# Designing a minibinder for UPF0102 protein DCE41_20520

The target is the UPF0102 protein DCE41_20520 from Cytophagales.

Target sequence: MGDQQKTGNQGEVLAQTFLERKGYTLEAKNYRYGKGEIDLVMRAADGWLVFVEVKARKNDFYGNPEQFVSRNQIRQIQKAAEGYLENNGWTPKIRFDIVAILLTNPPQLEHLEDAF

Starting binder sequence: MLKLTEDQVKLLVQALGNLMRFAYLRQQEEGEDEPDGYINHAREYARRNFGPRLKAIGLTDEELENLPKDPDEFMELVKSKAEAYIERQRREQ

The two are predicted to dock like this:
């Protein structure tokens, strides 16, 4: 498992823990549907279904375009959300959130609710 | 006045870059019903949730009211202010 994979796994654990402390419950982790992929599927305390993308970076990355989402990644997120709704029940109460993490000591997190 | 550490500025840039890029790309894939709907939502989100931090790194009230719709222009503005802010902090140490 490479360093980039370990950073992603670290970020997903941190994001899940953070969201659970806010009253969210986990419904799926690393959900895949076809080529679609989403890091976390959570249920917010108010009942909204939340598709979460986690963007974790080490402190040595600053404003670098590679840390931002690609067009292919957006298509993957959208496809995973469609699959989840098909397989787990359709609802109009969905949200797309971003959790941005800088892996400092301690880690710093920004939760972007309904960000896209 | 609000003072940010270098790490807080880096997280701000990262968060805003993802915000605008996700909104822009989603607008292109799903936004046919409302022109610029996702982009304008993200710009309002940035004003509402990051306004004080954006002013702290040097955005004017006018720049904050007129945040660029193009994500590359948006990020050039933010990165420029962030770099200047960090340089000033380093010189004052």

All structures and changes in binding described here are computational predictions, not experimental observations.

## 1. Gly17→Lys, Phe22→Val and Phe50→Lys

The binder's Gly17 grazes target Phe68, its Phe22 nestles among Glu53, Val69, Ile74, Ile77, Ile98 and Phe116, and its Phe50 lies against Glu110 and Leu112. What happens with Gly17→Lys, Phe22→Val and Phe50→Lys together?

The variant ranks far lower than the starting design, which remains the running best. No reliable complex is predicted. Removing two aromatic rings probably costs hydrophobic contact, though the three mutations cannot be judged separately.

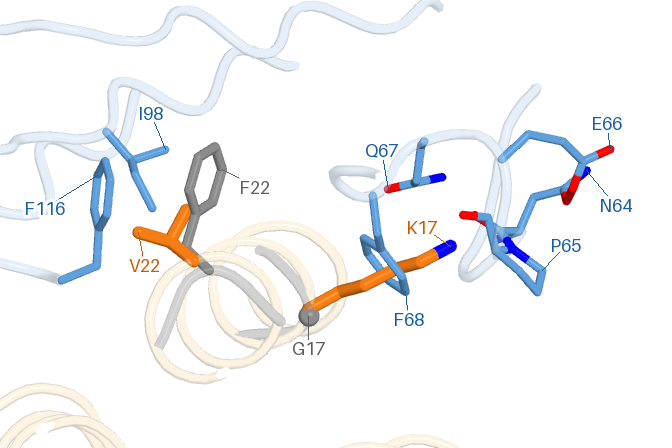
Phe22→Val and Gly17→Lys, overlaid on the earlier pose near target Phe68, Ile98 and Phe116, with old side chains gray, new ones orange and target residues blue. Throughout, dashed lines are the polar contacts of just the one model drawn; the text follows the consensus of the predictions, so the two can differ.

## 2. Gln14→Ile and Phe22→Leu

Binder Gln14 hydrogen-bonds to the backbone of target Lys55 and Ile101, while Phe22 fills its largely hydrophobic pocket. How does Gln14→Ile with Phe22→Leu fare?

The modelled interaction gets weaker. Ile14 cannot make those hydrogen bonds and touches target Tyr62 instead. Leu22 keeps Val69, Ile74, Ile98 and Phe116 but misses Glu53 and Ile77. Either loss could be responsible.

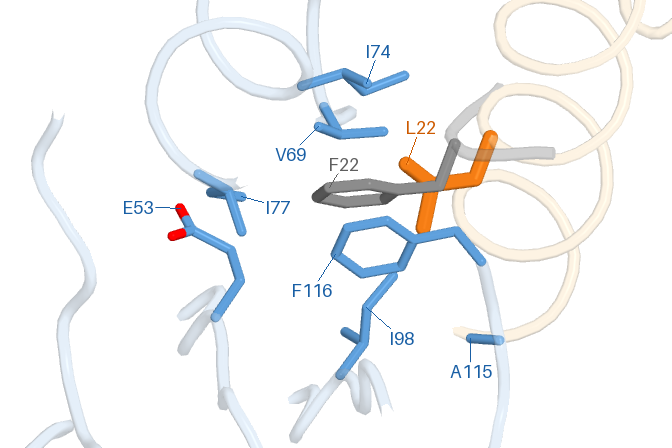
Phe22→Leu among target Val69, Ile74, Ile77, Ile98 and Phe116.

## 3. Gln28→Glu

Binder Gln28 only brushes target Arg71. What does the negative charge of Gln28→Glu do?

The ranking is essentially unchanged, and the mutation is not kept. Glu28 does form a salt bridge with Arg71, but water may compete for this pair, leaving little net gain.

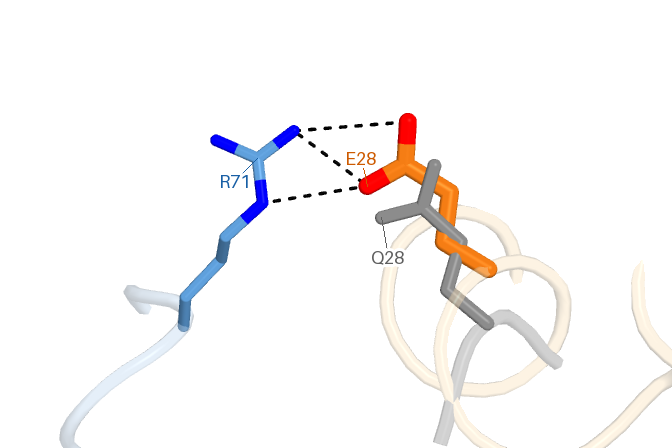
Gln28→Glu beside target Arg71.

## 4. Asp7→Met and Glu30→Asp

Binder Asp7 rests against target Leu102 and Thr104, and Glu30 hydrogen-bonds to target Gln78. What follows from Asp7→Met and Glu30→Asp?

This variant is less likely to bind, by the model. Met7 keeps only Thr104, and Asp30 hardly reaches Gln78. Aspartate, one carbon shorter than glutamate, may be too short for the hydrogen bond, although either mutation could contribute.

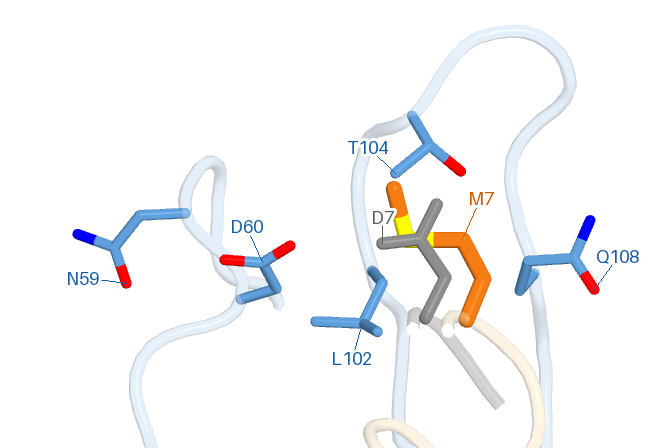
Asp7→Met near target Leu102 and Thr104.

## 5. Lys10→Met and Phe22→Arg

Binder Lys10 leans on target Tyr62, and Phe22 sits among target Val69, Ile74, Ile98 and Phe116, with Glu53 alongside. How does the design respond to Lys10→Met and Phe22→Arg?

It ranks far worse, and the model cannot place it on the target with confidence. Burying a charge among hydrophobic side chains is a plausible cause, but this pair does not isolate Arg22.

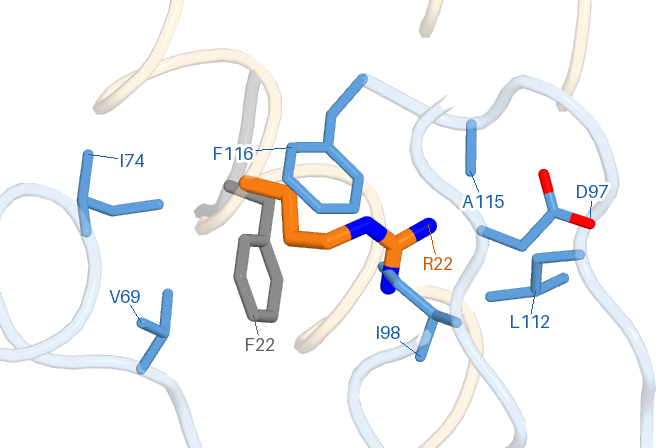
Phe22→Arg, overlaid on the earlier pose near target Val69, Ile74, Ile98 and Phe116.

## 6. Leu11→Asn

Binder Leu11 lies across the target's strands, touching Ala100, Ile101, Gln108, Leu109 and Glu110. What is the effect of Leu11→Asn?

The variant is far less likely to bind, by the model, and has no dependable docked structure. This lone mutation points to Leu11 as an anchor. Asparagine is close in size, but its amide probably sheds water here without finding replacement hydrogen bonds.

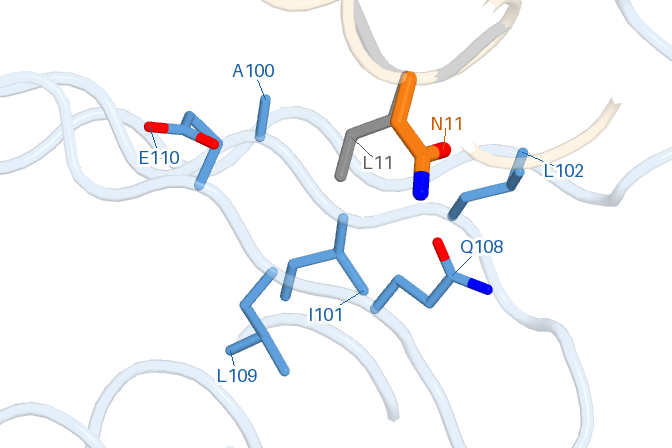
Leu11→Asn, overlaid on the earlier pose near target Ala100, Ile101, Leu109 and Glu110.

## 7. Asp7→Glu and Tyr38→Trp

Binder Asp7 touches target Leu102 and Thr104, whereas Tyr38, in the second helix, has no consistent target contact. Where do Asp7→Glu and Tyr38→Trp leave the design?

It ranks far lower, with no trustworthy binding arrangement. Both mutations look conservative, and the contacts do not explain so large a drop.

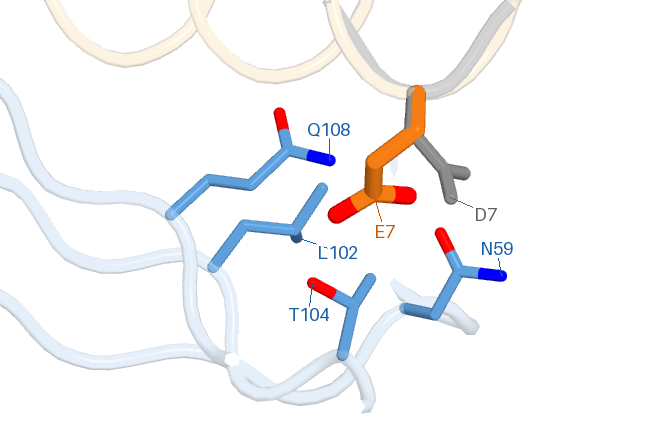
Asp7→Glu, overlaid on the earlier pose near target Leu102 and Thr104.

## 8. Asp7→Asn, Val13→Arg and Glu29→Ser

Binder Asp7 meets target Leu102 and Thr104, Val13 touches Tyr62, and Glu29 forms salt bridges with Arg71 and Arg75. What comes of Asp7→Asn, Val13→Arg and Glu29→Ser?

The modelled interaction gets much weaker, and the binder's placement becomes uncertain. Serine is probably too small to cover the arginines, and Arg13 may crowd Tyr62, but no single cause can be assigned. The starting design is still the running best.

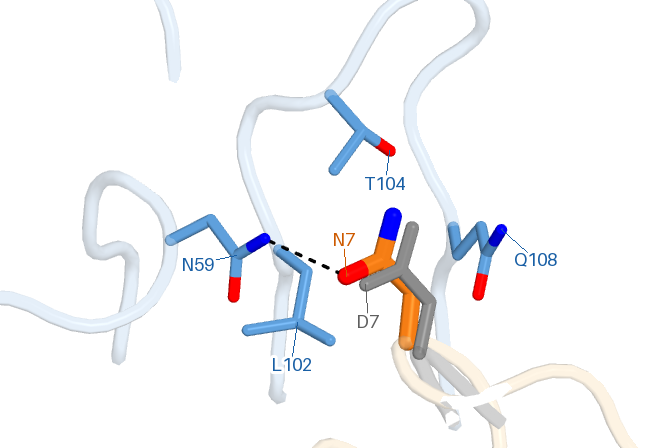
Asp7→Asn near target Asn59, Leu102 and Thr104.

## 9. Asn18→Leu

Binder Asn18 sits against target Lys55, Phe68 and Ile98. How does Asn18→Leu compare?

It ranks higher and becomes the running best. Leu18 touches only Lys55, while binder Arg21 gains contact with target Glu66 and a hydrogen bond to the backbone of Val69. The benefit may come from removing a polar amide from largely nonpolar surroundings, or from this small rearrangement.

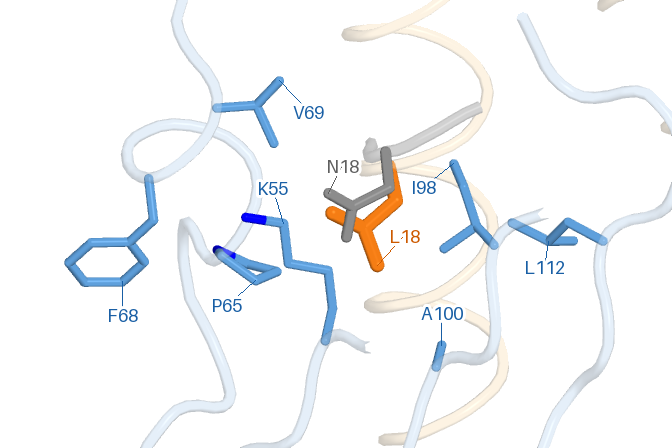
Asn18→Leu near target Lys55, Phe68 and Ile98.

## 10. Ala15→Gly

In the running best, the methyl group of binder Ala15 touches target Glu110. What does Ala15→Gly do?

The variant ranks far worse and is dropped. Gly15 only skims target Leu112, and a few contacts gained elsewhere do not compensate. Glycine probably both leaves a gap and loosens the binder's main contact helix.

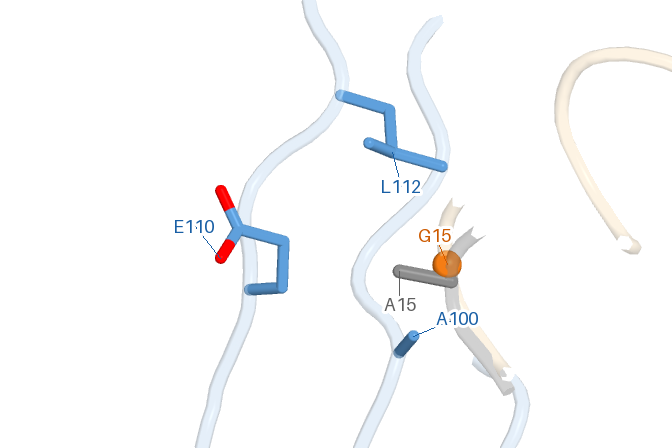
Ala15→Gly near target Ala100, Glu110 and Leu112.

## 11. Arg21→His and Glu29→Leu

Binder Arg21 hydrogen-bonds to the backbone of target Glu66 and Val69, and Glu29 pairs with target Arg71 and Arg75. What happens with Arg21→His and Glu29→Leu?

The design is more likely to bind, by the model, so both mutations join Leu18 in the running best. His21 makes no persistent contact here, while Leu29 lies against Arg71, Ile74 and Arg75. Covering the isoleucine and the arginines' hydrocarbon stems may be worth more than the salt bridges, though His21 could share the credit.

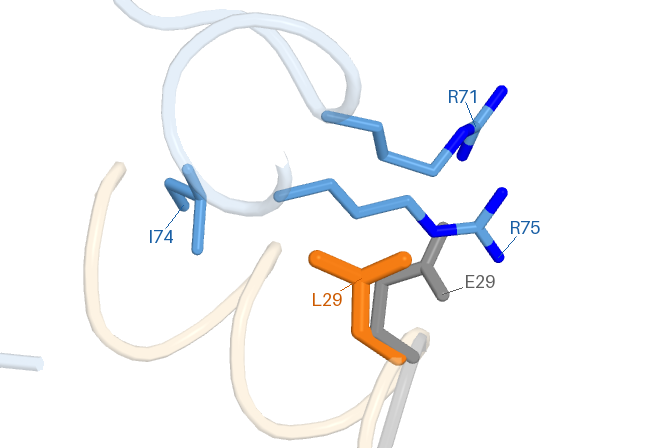
Glu29→Leu beside target Arg71, Ile74 and Arg75.

## 12. Lys10→Pro and Leu19→Tyr

Binder Lys10 now contacts target Phe61 and Leu102, and Leu19 just grazes Leu112. How do Lys10→Pro and Leu19→Tyr perform?

The pair ranks far lower and is not kept. Pro10 touches target Asp60 and Tyr62. Tyr19 reaches Leu112, Asp114 and Ala115 and hydrogen-bonds to the backbone of Glu113 and Asp114, but several binder contacts with Phe61 disappear. Proline lacks the backbone NH that a helix needs and may outweigh these gains, though Tyr19 is not tested alone.

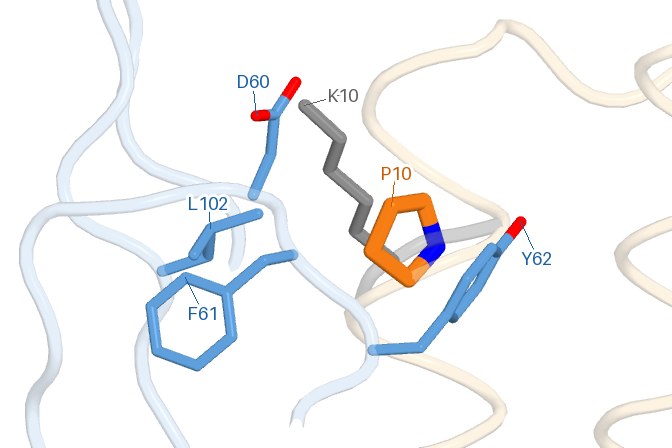
Lys10→Pro near target Asp60, Phe61, Tyr62 and Leu102.

## 13. Glu30→Phe, His41→Tyr and Asn49→Lys

Binder Glu30 hydrogen-bonds to target Gln78, while His41 and Asn49 have no lasting target contacts in the running best. What results from Glu30→Phe, His41→Tyr and Asn49→Lys?

The modelled interaction gets stronger, and all three are carried into the new running best. Phe30 covers target Ile74 and Gln78, Tyr41 hydrogen-bonds to Asp114, and Lys49 forms a salt bridge with Glu110 and a hydrogen bond to the backbone of His111. Binder Arg26 also engages Asp114. Wider hydrophobic cover and well-matched polar partners may both help; their shares are unknown.

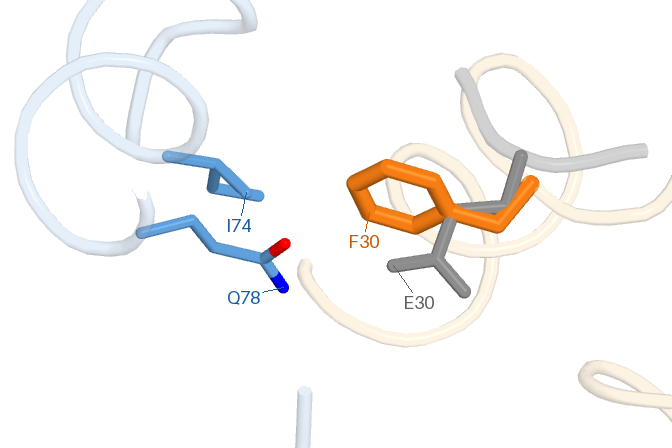
Glu30→Phe beside target Ile74 and Gln78.

## 14. Phe22→Arg

Binder Phe22 now touches target Lys55, Val69, Ile74, Ile98 and Phe116. What does Phe22→Arg do on its own?

The variant is much less likely to bind, by the model, and Phe22 stays. Arg22 forms a salt bridge with target Glu53 but keeps only Ile98 of the ring's partners, and binder Arg26 loses its hold on Asp114. A charge pair apparently cannot replace a well-filled hydrophobic pocket, consistent with the lower ranking of every variant lacking Phe22.

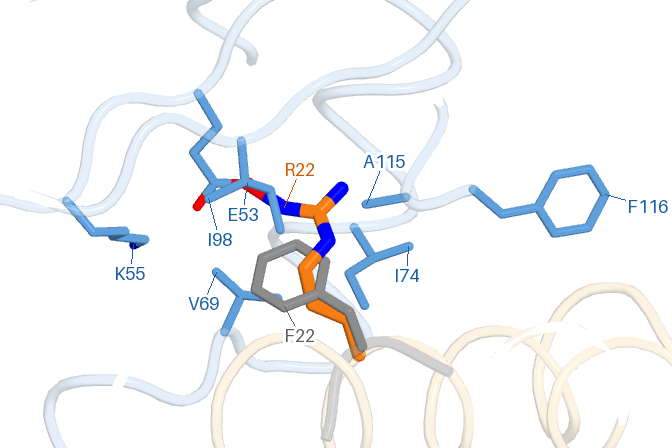
Phe22→Arg among target Glu53, Val69, Ile74, Ile98 and Phe116.

## 15. Lys10→Asn and Val13→Ala

Binder Lys10 makes only glancing contact with target Asp60, Tyr62 and Leu102, and Val13 rests on Tyr62. How do Lys10→Asn and Val13→Ala fare?

The variant ranks worse and is set aside. Both new residues touch Tyr62, so the contacts offer no clear explanation. Alanine may cover less of the ring, or asparagine may suit the helix less well than lysine.

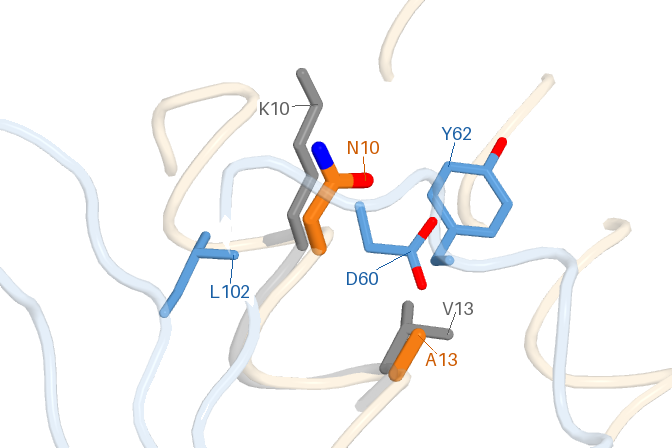
Lys10→Asn and Val13→Ala near target Asp60, Tyr62 and Leu102.

## 16. Lys10→Arg, Leu19→Glu and Glu83→Ser

Binder Lys10 lightly touches target Asp60, Tyr62 and Leu102, Leu19 brushes Leu112, and Glu83 brushes Tyr62. What follows from Lys10→Arg, Leu19→Glu and Glu83→Ser?

The design ranks far lower, no convincing complex emerges, and the running best stands. Glu19 may put an unwelcome charge near target Leu112 and the acidic Glu113 and Asp114, but the other mutations could also matter.

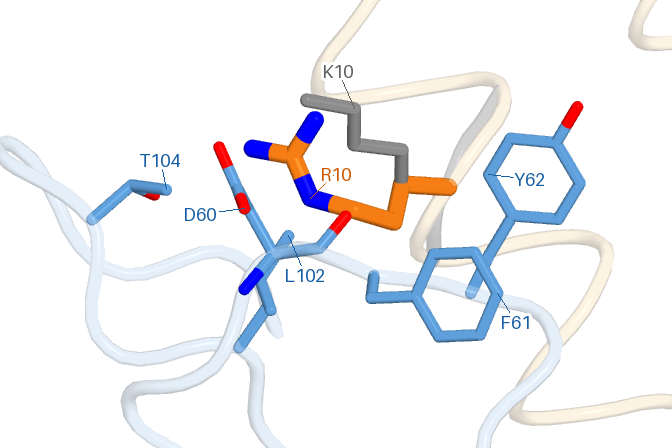
Lys10→Arg, overlaid on the earlier pose near target Asp60, Tyr62 and Leu102.

## The final design and what the target wants

The best design overall is variant 13, carrying Asn18→Leu, Arg21→His, Glu29→Leu, Glu30→Phe, His41→Tyr and Asn49→Lys. It ranks far higher than the start, and its interface is predicted with confidence.

Final binder sequence: MLKLTEDQVKLLVQALGLLMHFAYLRQQLFGEDEPDGYINYAREYARRKFGPRLKAIGLTDEELENLPKDPDEFMELVKSKAEAYIERQRREQ

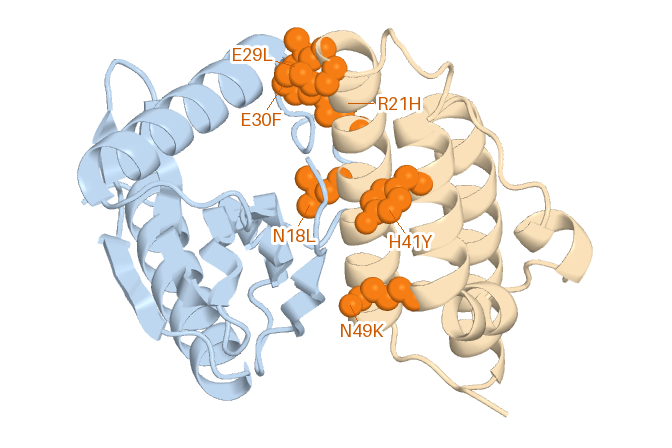
The final complex, with the target pale blue, the binder pale orange and side chains that differ from the start shown as orange spheres.

The predictions favor a mostly hydrophobic face on the binder's first helix. Single mutations support Leu11 over target Ala100 and Leu109, Ala15 beside Glu110, Leu18 against Lys55, and Phe22 in the pocket of Val69, Ile74, Ile98 and Phe116. Binder Leu25, Leu29 and Phe30 extend that face around target Ile74, although Leu25 is never varied and the other two arrive with other mutations.

Around this core, the model favors polar partners for the target's acidic residues, on less direct evidence: binder Arg26 and Tyr41 for Asp114, and Lys49 and Arg53 for Glu110. Binder Tyr45 hydrogen-bonds to the target's backbone and joins Phe50 against target Leu112.

The predictions argue against a polar residue at binder position 11, glycine at 15, a charged or smaller side chain at 22, and probably proline within the first helix. Every variant altering binder Asp7, Lys10, Val13 or Leu19 also ranks lower, though always with accompanying mutations. An added salt bridge is no guarantee of stronger predicted binding, especially when it costs hydrophobic contact.